Reshaping a minibinder for a bacterial restriction endonuclease

The target is a putative type II restriction endonuclease from bacteria: MRQEIESLERVTDLKEKFTQSHARIGQGKYREKLLKQCPICPITLVSDDRLLIASHIKPWAKSNSQEQLDPHNGFMFTPTFDFLFDRGFMFFTNNKKTILSPFLSKMTYSKLNISDNRIISQLVMDDKREEYLKYHRANILKR

The starting minibinder has 64 residues: DDEEEDALLDDLIMRELREFLAGFAAFADGDDDDRDEIYERAKEATQPYLDAIDEIIERRRRRQ

Backbone model:
């Protein structure tokens, strides 16, 4: 009796551990689909996918399960520009123009090879991305 | 003054970026599960910088 109960408790714990270790299940498939739409960092033009981060537009933590796995909820960036975007220092208008937060200096942005009001012609844009960007502008961009 | 705060913000943000990039080093060699875990760990390591930066920004907003 006691050993059966302890055995059931171990199985339950293991299942919970596996569920927790897969808390971000499907992110590999999300990345795969996003790479097909966005095979290059639109800022640096780097195309080696081992150097690209799949960057959620609406943050994963604020997204429902469908949004978390939606390839339209993303861009591919090299690490510096994922950082700037994810932290709300860099944003894009629907017309592919940069908006840069005033809380990092123009000199520092210039040293990172990005500037305000720059057209990013390689940026992938569509109606769904525009909707995710609306969230990002309202909640993530530092202004 | 605002000029001193701007210099502090630049310094903190660039330190945060350096810490993030240091956490990224193993990213390229990982599989998809490894990449997600490495990325999240790198973000976690930068949290103290993020908190300090947000505090400075919040204080400036209250003064304006």

All structures and effects here come from comparing computer predictions, and none is measured.

What happens when Ile13, in the binder's first helix, becomes Val, shortening a side chain that rests against the target's Phe83, Phe89 and Leu104? Predicted binding is about the same, so the starting design remains the incumbent. Val13 reaches the same partners, which suggests that this hydrophobic patch can spare a methyl group.

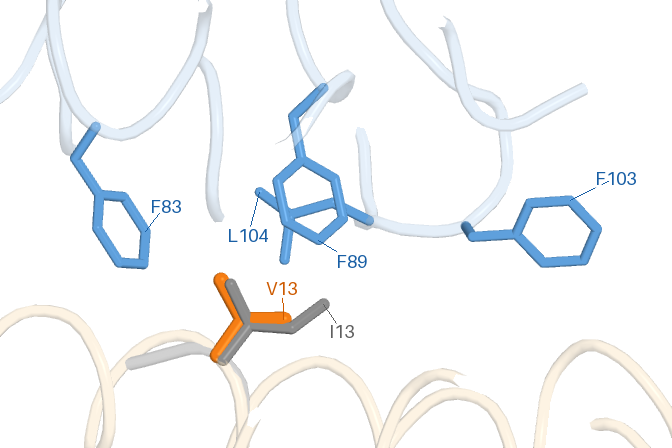
Ile13 to Val, with the old side chain gray, the new one orange, and target Phe83, Phe89, Phe103 and Leu104 blue. These views use one predicted model apiece and draw its polar contacts as dashes; some don't hold up in repeat predictions, and the text doesn't count them.

How does the first helix respond to Leu9 to Gln together with Phe20 to His, given that Leu9 touches target Phe103 and Phe20 lies against target Ile53, Pro79 and Phe83? The pair is predicted to impair binding greatly. The binder docks differently, with Gln9 hydrogen-bonding to the target's Phe103 backbone and His20 to its Pro79 backbone and Asp82. These polar bonds probably repay too little of the lost hydrophobic burial, though neither replacement can be blamed alone.

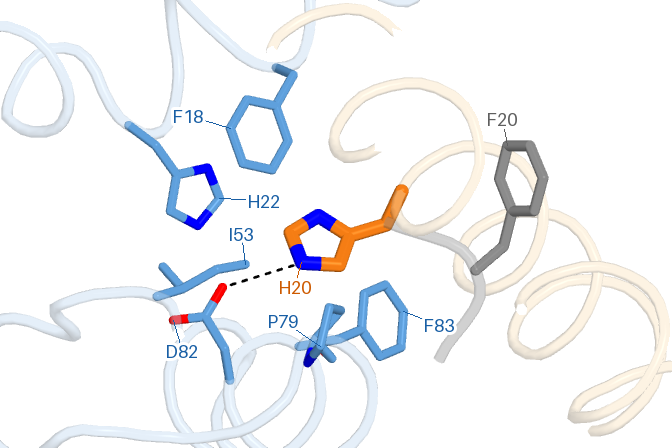
Phe20 to His, with the old binder overlaid on the new pose, near target Phe18, Ile53, Pro79, Asp82 and Phe83.

What does Glu40 to Gln do in the binder's second helix, where the glutamate forms a salt bridge with target Arg24? It is computed to be favorable, and this candidate becomes the incumbent. Gln40 still touches Arg24 without the salt bridge, and binder Glu37 now meets target His22. Removing a charge may ease repulsion in this very acidic stretch of the binder.

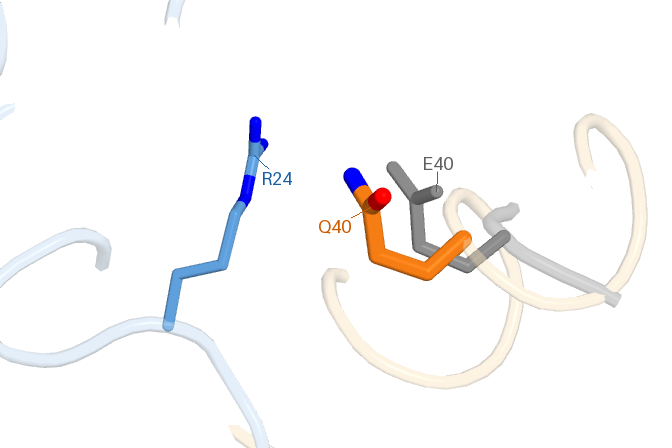
Glu40 to Gln beside target Arg24.

With Gln40 carried forward, what comes of combining Ile13 to Leu, on the hydrophobic patch, with Glu37 to Asp, at a second-helix position touching target His22 and Ala23? The candidate is computed to be unfavorable. Leu13 keeps the same partners, while Asp37 trades Ala23 for target Ser21 and hydrogen-bonds to the His22 backbone. Binder Asp10, Met14 and Asp32 lose packing against target Ser105, Thr108 and Gly28, respectively, hinting at a looser fit that either replacement could cause.

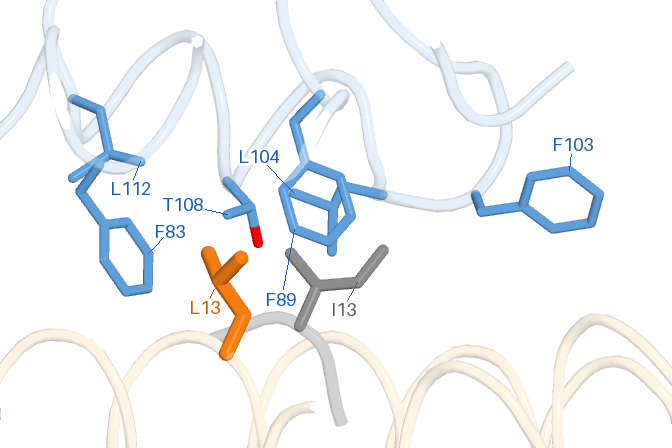
Ile13 to Leu among target Phe83, Phe89, Leu104 and Thr108.

Does Phe27 to Met matter, late in the first helix, where the ring lies across target Arg50, Leu52 and Ile53? The replacement is computed to be neutral and is not kept. Met27 has no stable contact with the target, but binder Arg35 gains a hydrogen bond to the Leu52 backbone and binder Phe20 settles against Ile53, perhaps offsetting the loss.

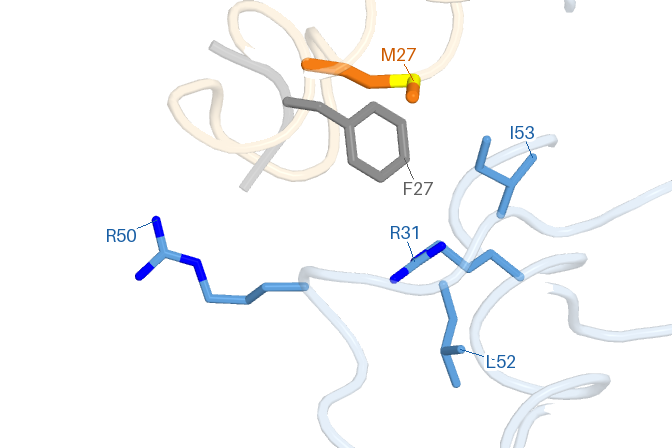
Phe27 to Met near target Arg31, Arg50, Leu52 and Ile53.

Does Ile13 to Val, against target Phe83, Phe89 and Leu104, behave differently now that the binder has Gln40? Predicted binding again holds level, and the incumbent stays. Valine preserves those hydrophobic contacts, and the loss of a hydrogen bond from binder Asp36 to the target's Arg24 backbone appears to cost little.

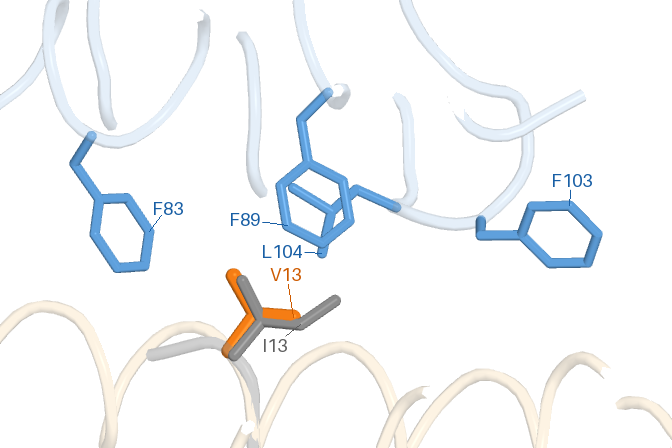
Ile13 to Val facing target Phe83, Phe89, Phe103 and Leu104.

What about Asp36 to Trp, replacing a second-helix residue that touches target Ala23, Arg24 and Gln27 and holds Arg24 by a salt bridge and a backbone hydrogen bond? Little changes in predicted binding, so the candidate is set aside. Trp36 lies against target Arg24, Gln27 and Trp60, while binder Glu37 takes over the salt bridge. New aromatic contact may roughly balance what is given up.

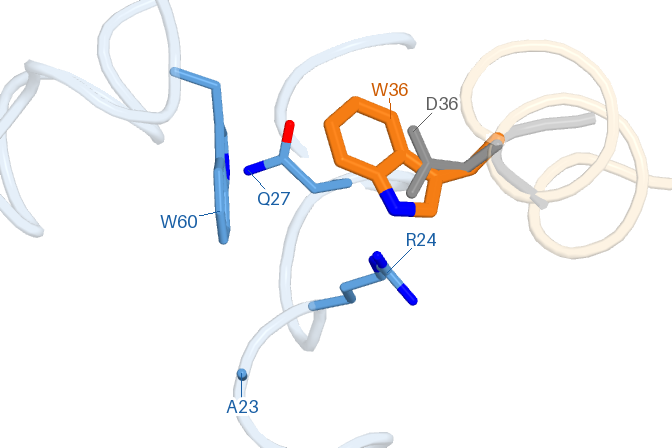
Asp36 to Trp near target Ala23, Arg24, Gln27 and Trp60.

What follows from Asp54 to Glu, which lengthens the acid paired with target Lys142 farther along the second helix? The effect is computed to be negligible, and Asp54 stays. Glu54 only grazes Lys142, suggesting that this salt bridge contributes little, as is common for charge pairs exposed to water.

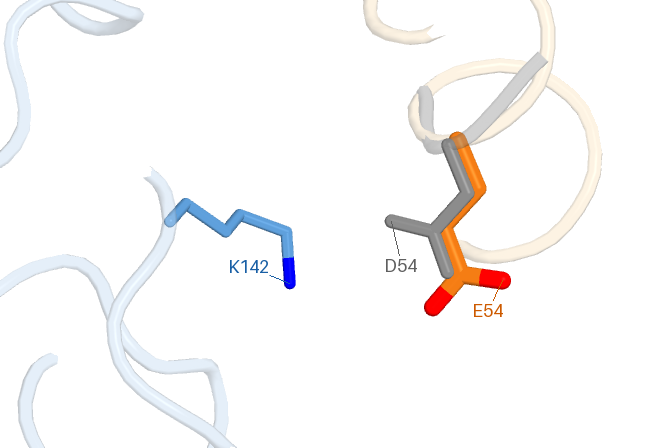
Asp54 to Glu beside target Lys142.

How does Glu37 to Tyr fare, putting a ring where the glutamate meets target His22 and Ala23? It is predicted to impair binding. Tyr37 touches target Ser21 and His22, and binder Phe27 loses contact with target Arg50. The bulky ring may sit awkwardly here, though the contacts give no firm explanation.

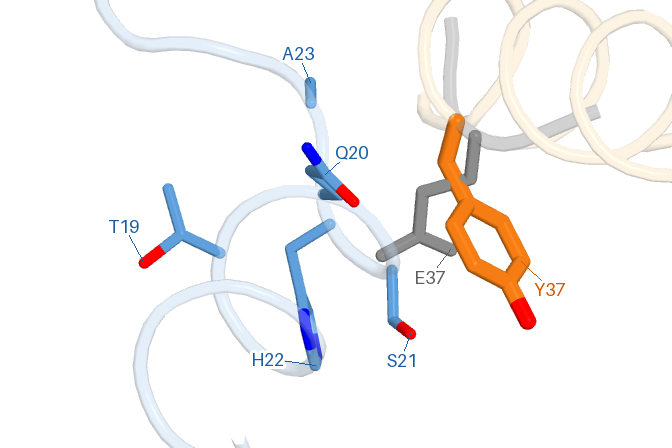
Glu37 to Tyr alongside target Ser21, His22 and Ala23.

What if Lys43 to Arg accompanies Thr46 to Phe in the middle of the second helix, where Lys43 forms a salt bridge with target Asp86 and Thr46 hydrogen-bonds to target Arg87? This candidate is computed to be strongly unfavorable. The binder shifts, with Arg43 pairing with target Asp82 and Asp86, and Phe46 lying against target Leu14, Lys17 and Phe18. Arg87 loses both that hydrogen bond and its salt bridge with binder Glu16, and sits near the like charge of Arg43. The larger side chains probably unseat the binder, but their effects cannot be separated.

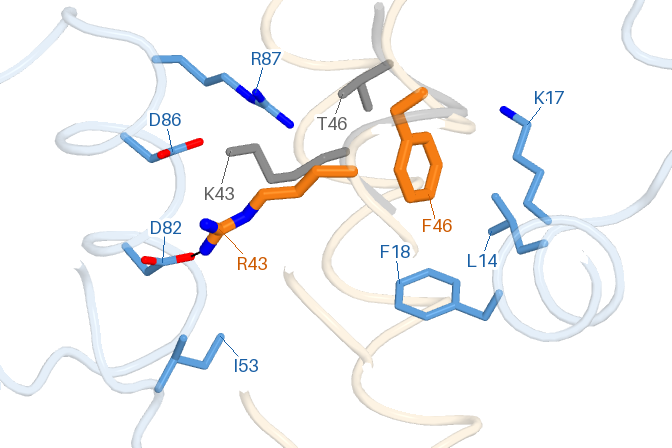
Lys43 to Arg and Thr46 to Phe, with target Leu14, Lys17, Phe18, Asp82, Asp86 and Arg87.

And what of Glu37 to Leu, at the same position beside target His22 and Ala23? Binding is predicted to be essentially unchanged, so the incumbent stands. Leu37 keeps both partners and adds target Ser21. The charge thus seems dispensable, and tyrosine's penalty more likely reflects its size or shape.

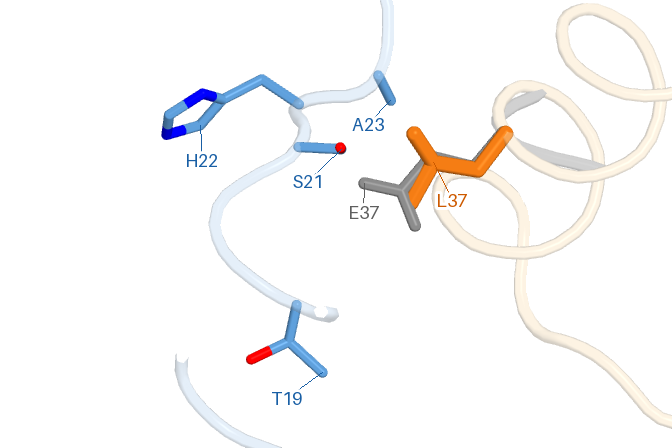
Glu37 to Leu alongside target Ser21, His22 and Ala23.

What results from pairing Glu16 to Ala with Asp36 to Trp, when first-helix Glu16 touches target Phe83 and forms a salt bridge with target Arg87, and Asp36 forms one with target Arg24? The pair is predicted to improve binding, and both replacements enter the incumbent. Ala16 still touches Phe83, Trp36 lies against target Gln27 and Trp60, and binder Leu50 and Phe20 gain contact with target Arg87 and Ile53, respectively. Since Trp36 alone is neutral, Ala16 appears to matter, by itself or in combination, perhaps by letting the helices settle closer to the target.

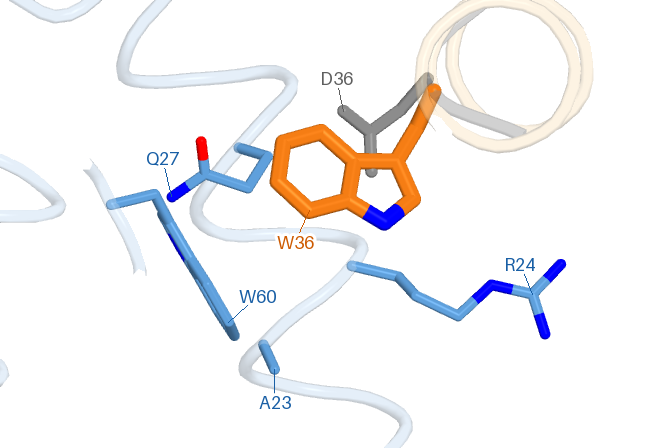
Asp36 to Trp with target Ala23, Arg24, Gln27 and Trp60.

Starting from this incumbent, what do Ala16 to Val and Ala28 to Tyr do, enlarging first-helix residues that touch target Phe83 and Arg50, respectively? They are predicted to impair binding severely. Val16 stays on Phe83, while Tyr28 hydrogen-bonds to Arg50 and reaches target Leu51, but binder Met14 and Asp32 part from target Thr108 and Gly28. Extra bulk at either site may disturb the fit, although the contacts hardly account for so large a drop.

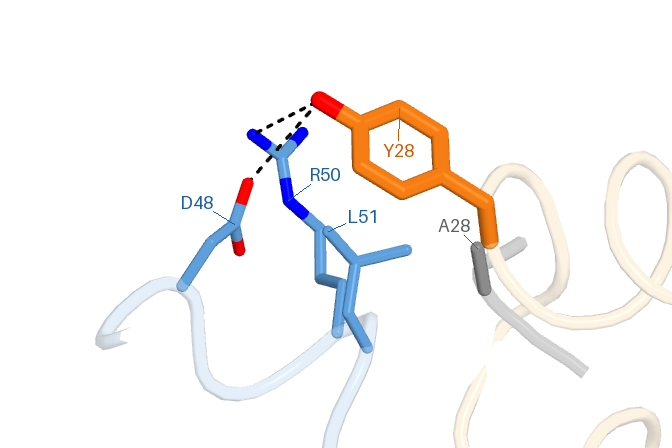
Ala28 to Tyr near target Asp48, Arg50 and Leu51.

Does Met14 to Leu make a difference where the first helix meets target Thr108 and Leu112? It is computed to be neutral, and Met14 is retained. The shorter leucine touches only Thr108, so reaching Leu112 seems to add little.

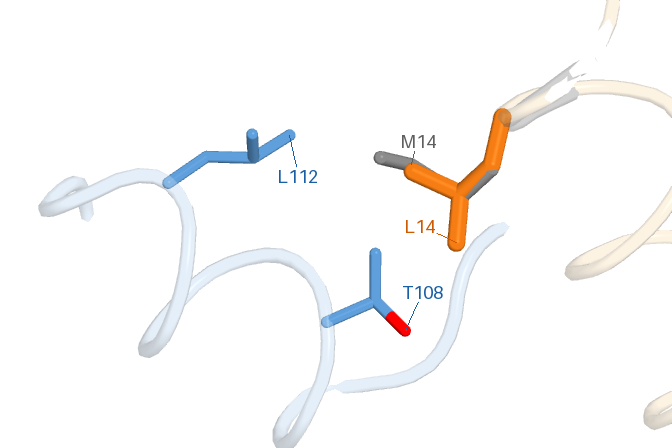
Met14 to Leu beside target Thr108 and Leu112.

How does Ile13 to Val fare alongside Ala16 and Trp36, with the isoleucine now touching just target Phe89 and Leu104? Predicted binding scarcely moves, and the incumbent is kept. Val13 holds both partners, while binder Thr46 and Leu50 meet target Phe83 and binder Ile53 meets Phe89. Either branched side chain apparently serves this patch.

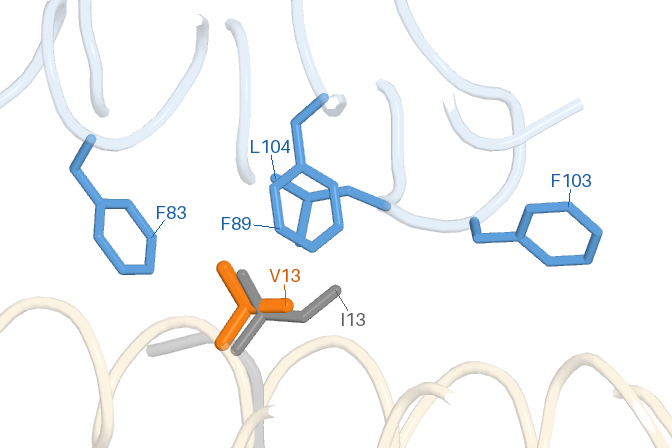
Ile13 to Val amid target Phe83, Phe89, Phe103 and Leu104.

What is the effect of Ile53 to Thr in the binder's second helix, where the isoleucine only brushes target Phe89? The candidate is computed to be no better or worse and is not adopted. Thr53 makes no lasting contact with the target, as fits a position on the margin of the interface.

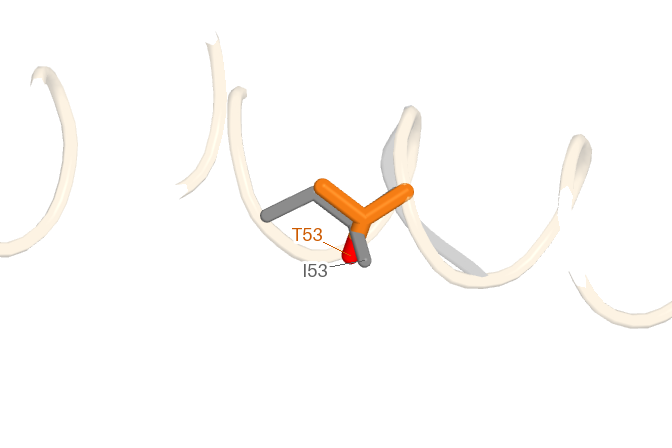
Binder Ile53 to Thr, with the old binder overlaid on the new pose and no target residue near enough to draw.

The best design carries Glu16 to Ala, Asp36 to Trp and Glu40 to Gln. Its interface is modelled with confidence, and it is predicted to bind far better than the starting design.

Its sequence is: DDEEEDALLDDLIMRALREFLAGFAAFADGDDDDRWEIYQRAKEATQPYLDAIDEIIERRRRRQ

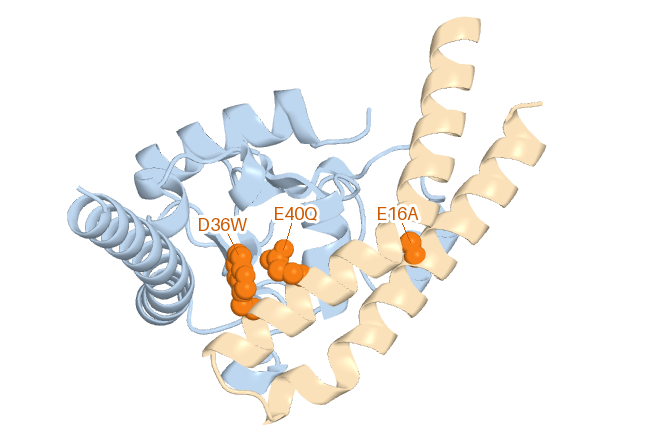
The final complex, with the target pale blue, the binder pale orange and the replaced side chains as orange spheres.

Against this target, the predictions favor a hydrophobic face on the binder's first helix. Leu9, Ile13 and Met14 cover the target's Phe89, Phe103, Leu104, Thr108 and Leu112, while binder Leu17, Phe20, Leu21 and Phe24 cover its Ile53, Pro79, Thr80 and Phe83. Polar links surround this face, joining binder Asp10 to target Ser105 and Thr108, and binder Tyr39, Lys43 and Thr46 to target Asp82, Asp86 and Arg87, respectively. Not every salt bridge is worth keeping, since the predictions prefer neutral Gln at binder position 40, and small Ala at 16 combined with aromatic Trp at 36.

Taken singly, Val13, Leu14, Met27, Leu37, Thr53 and Glu54 are tolerated in the binder without predicted gain. The predictions argue against Tyr at 37 and against Leu13 paired with Asp37. They argue most strongly against making positions 9 and 20 polar together, or enlarging 43 and 46 or 16 and 28 together, even when such replacements create new hydrogen bonds or salt bridges.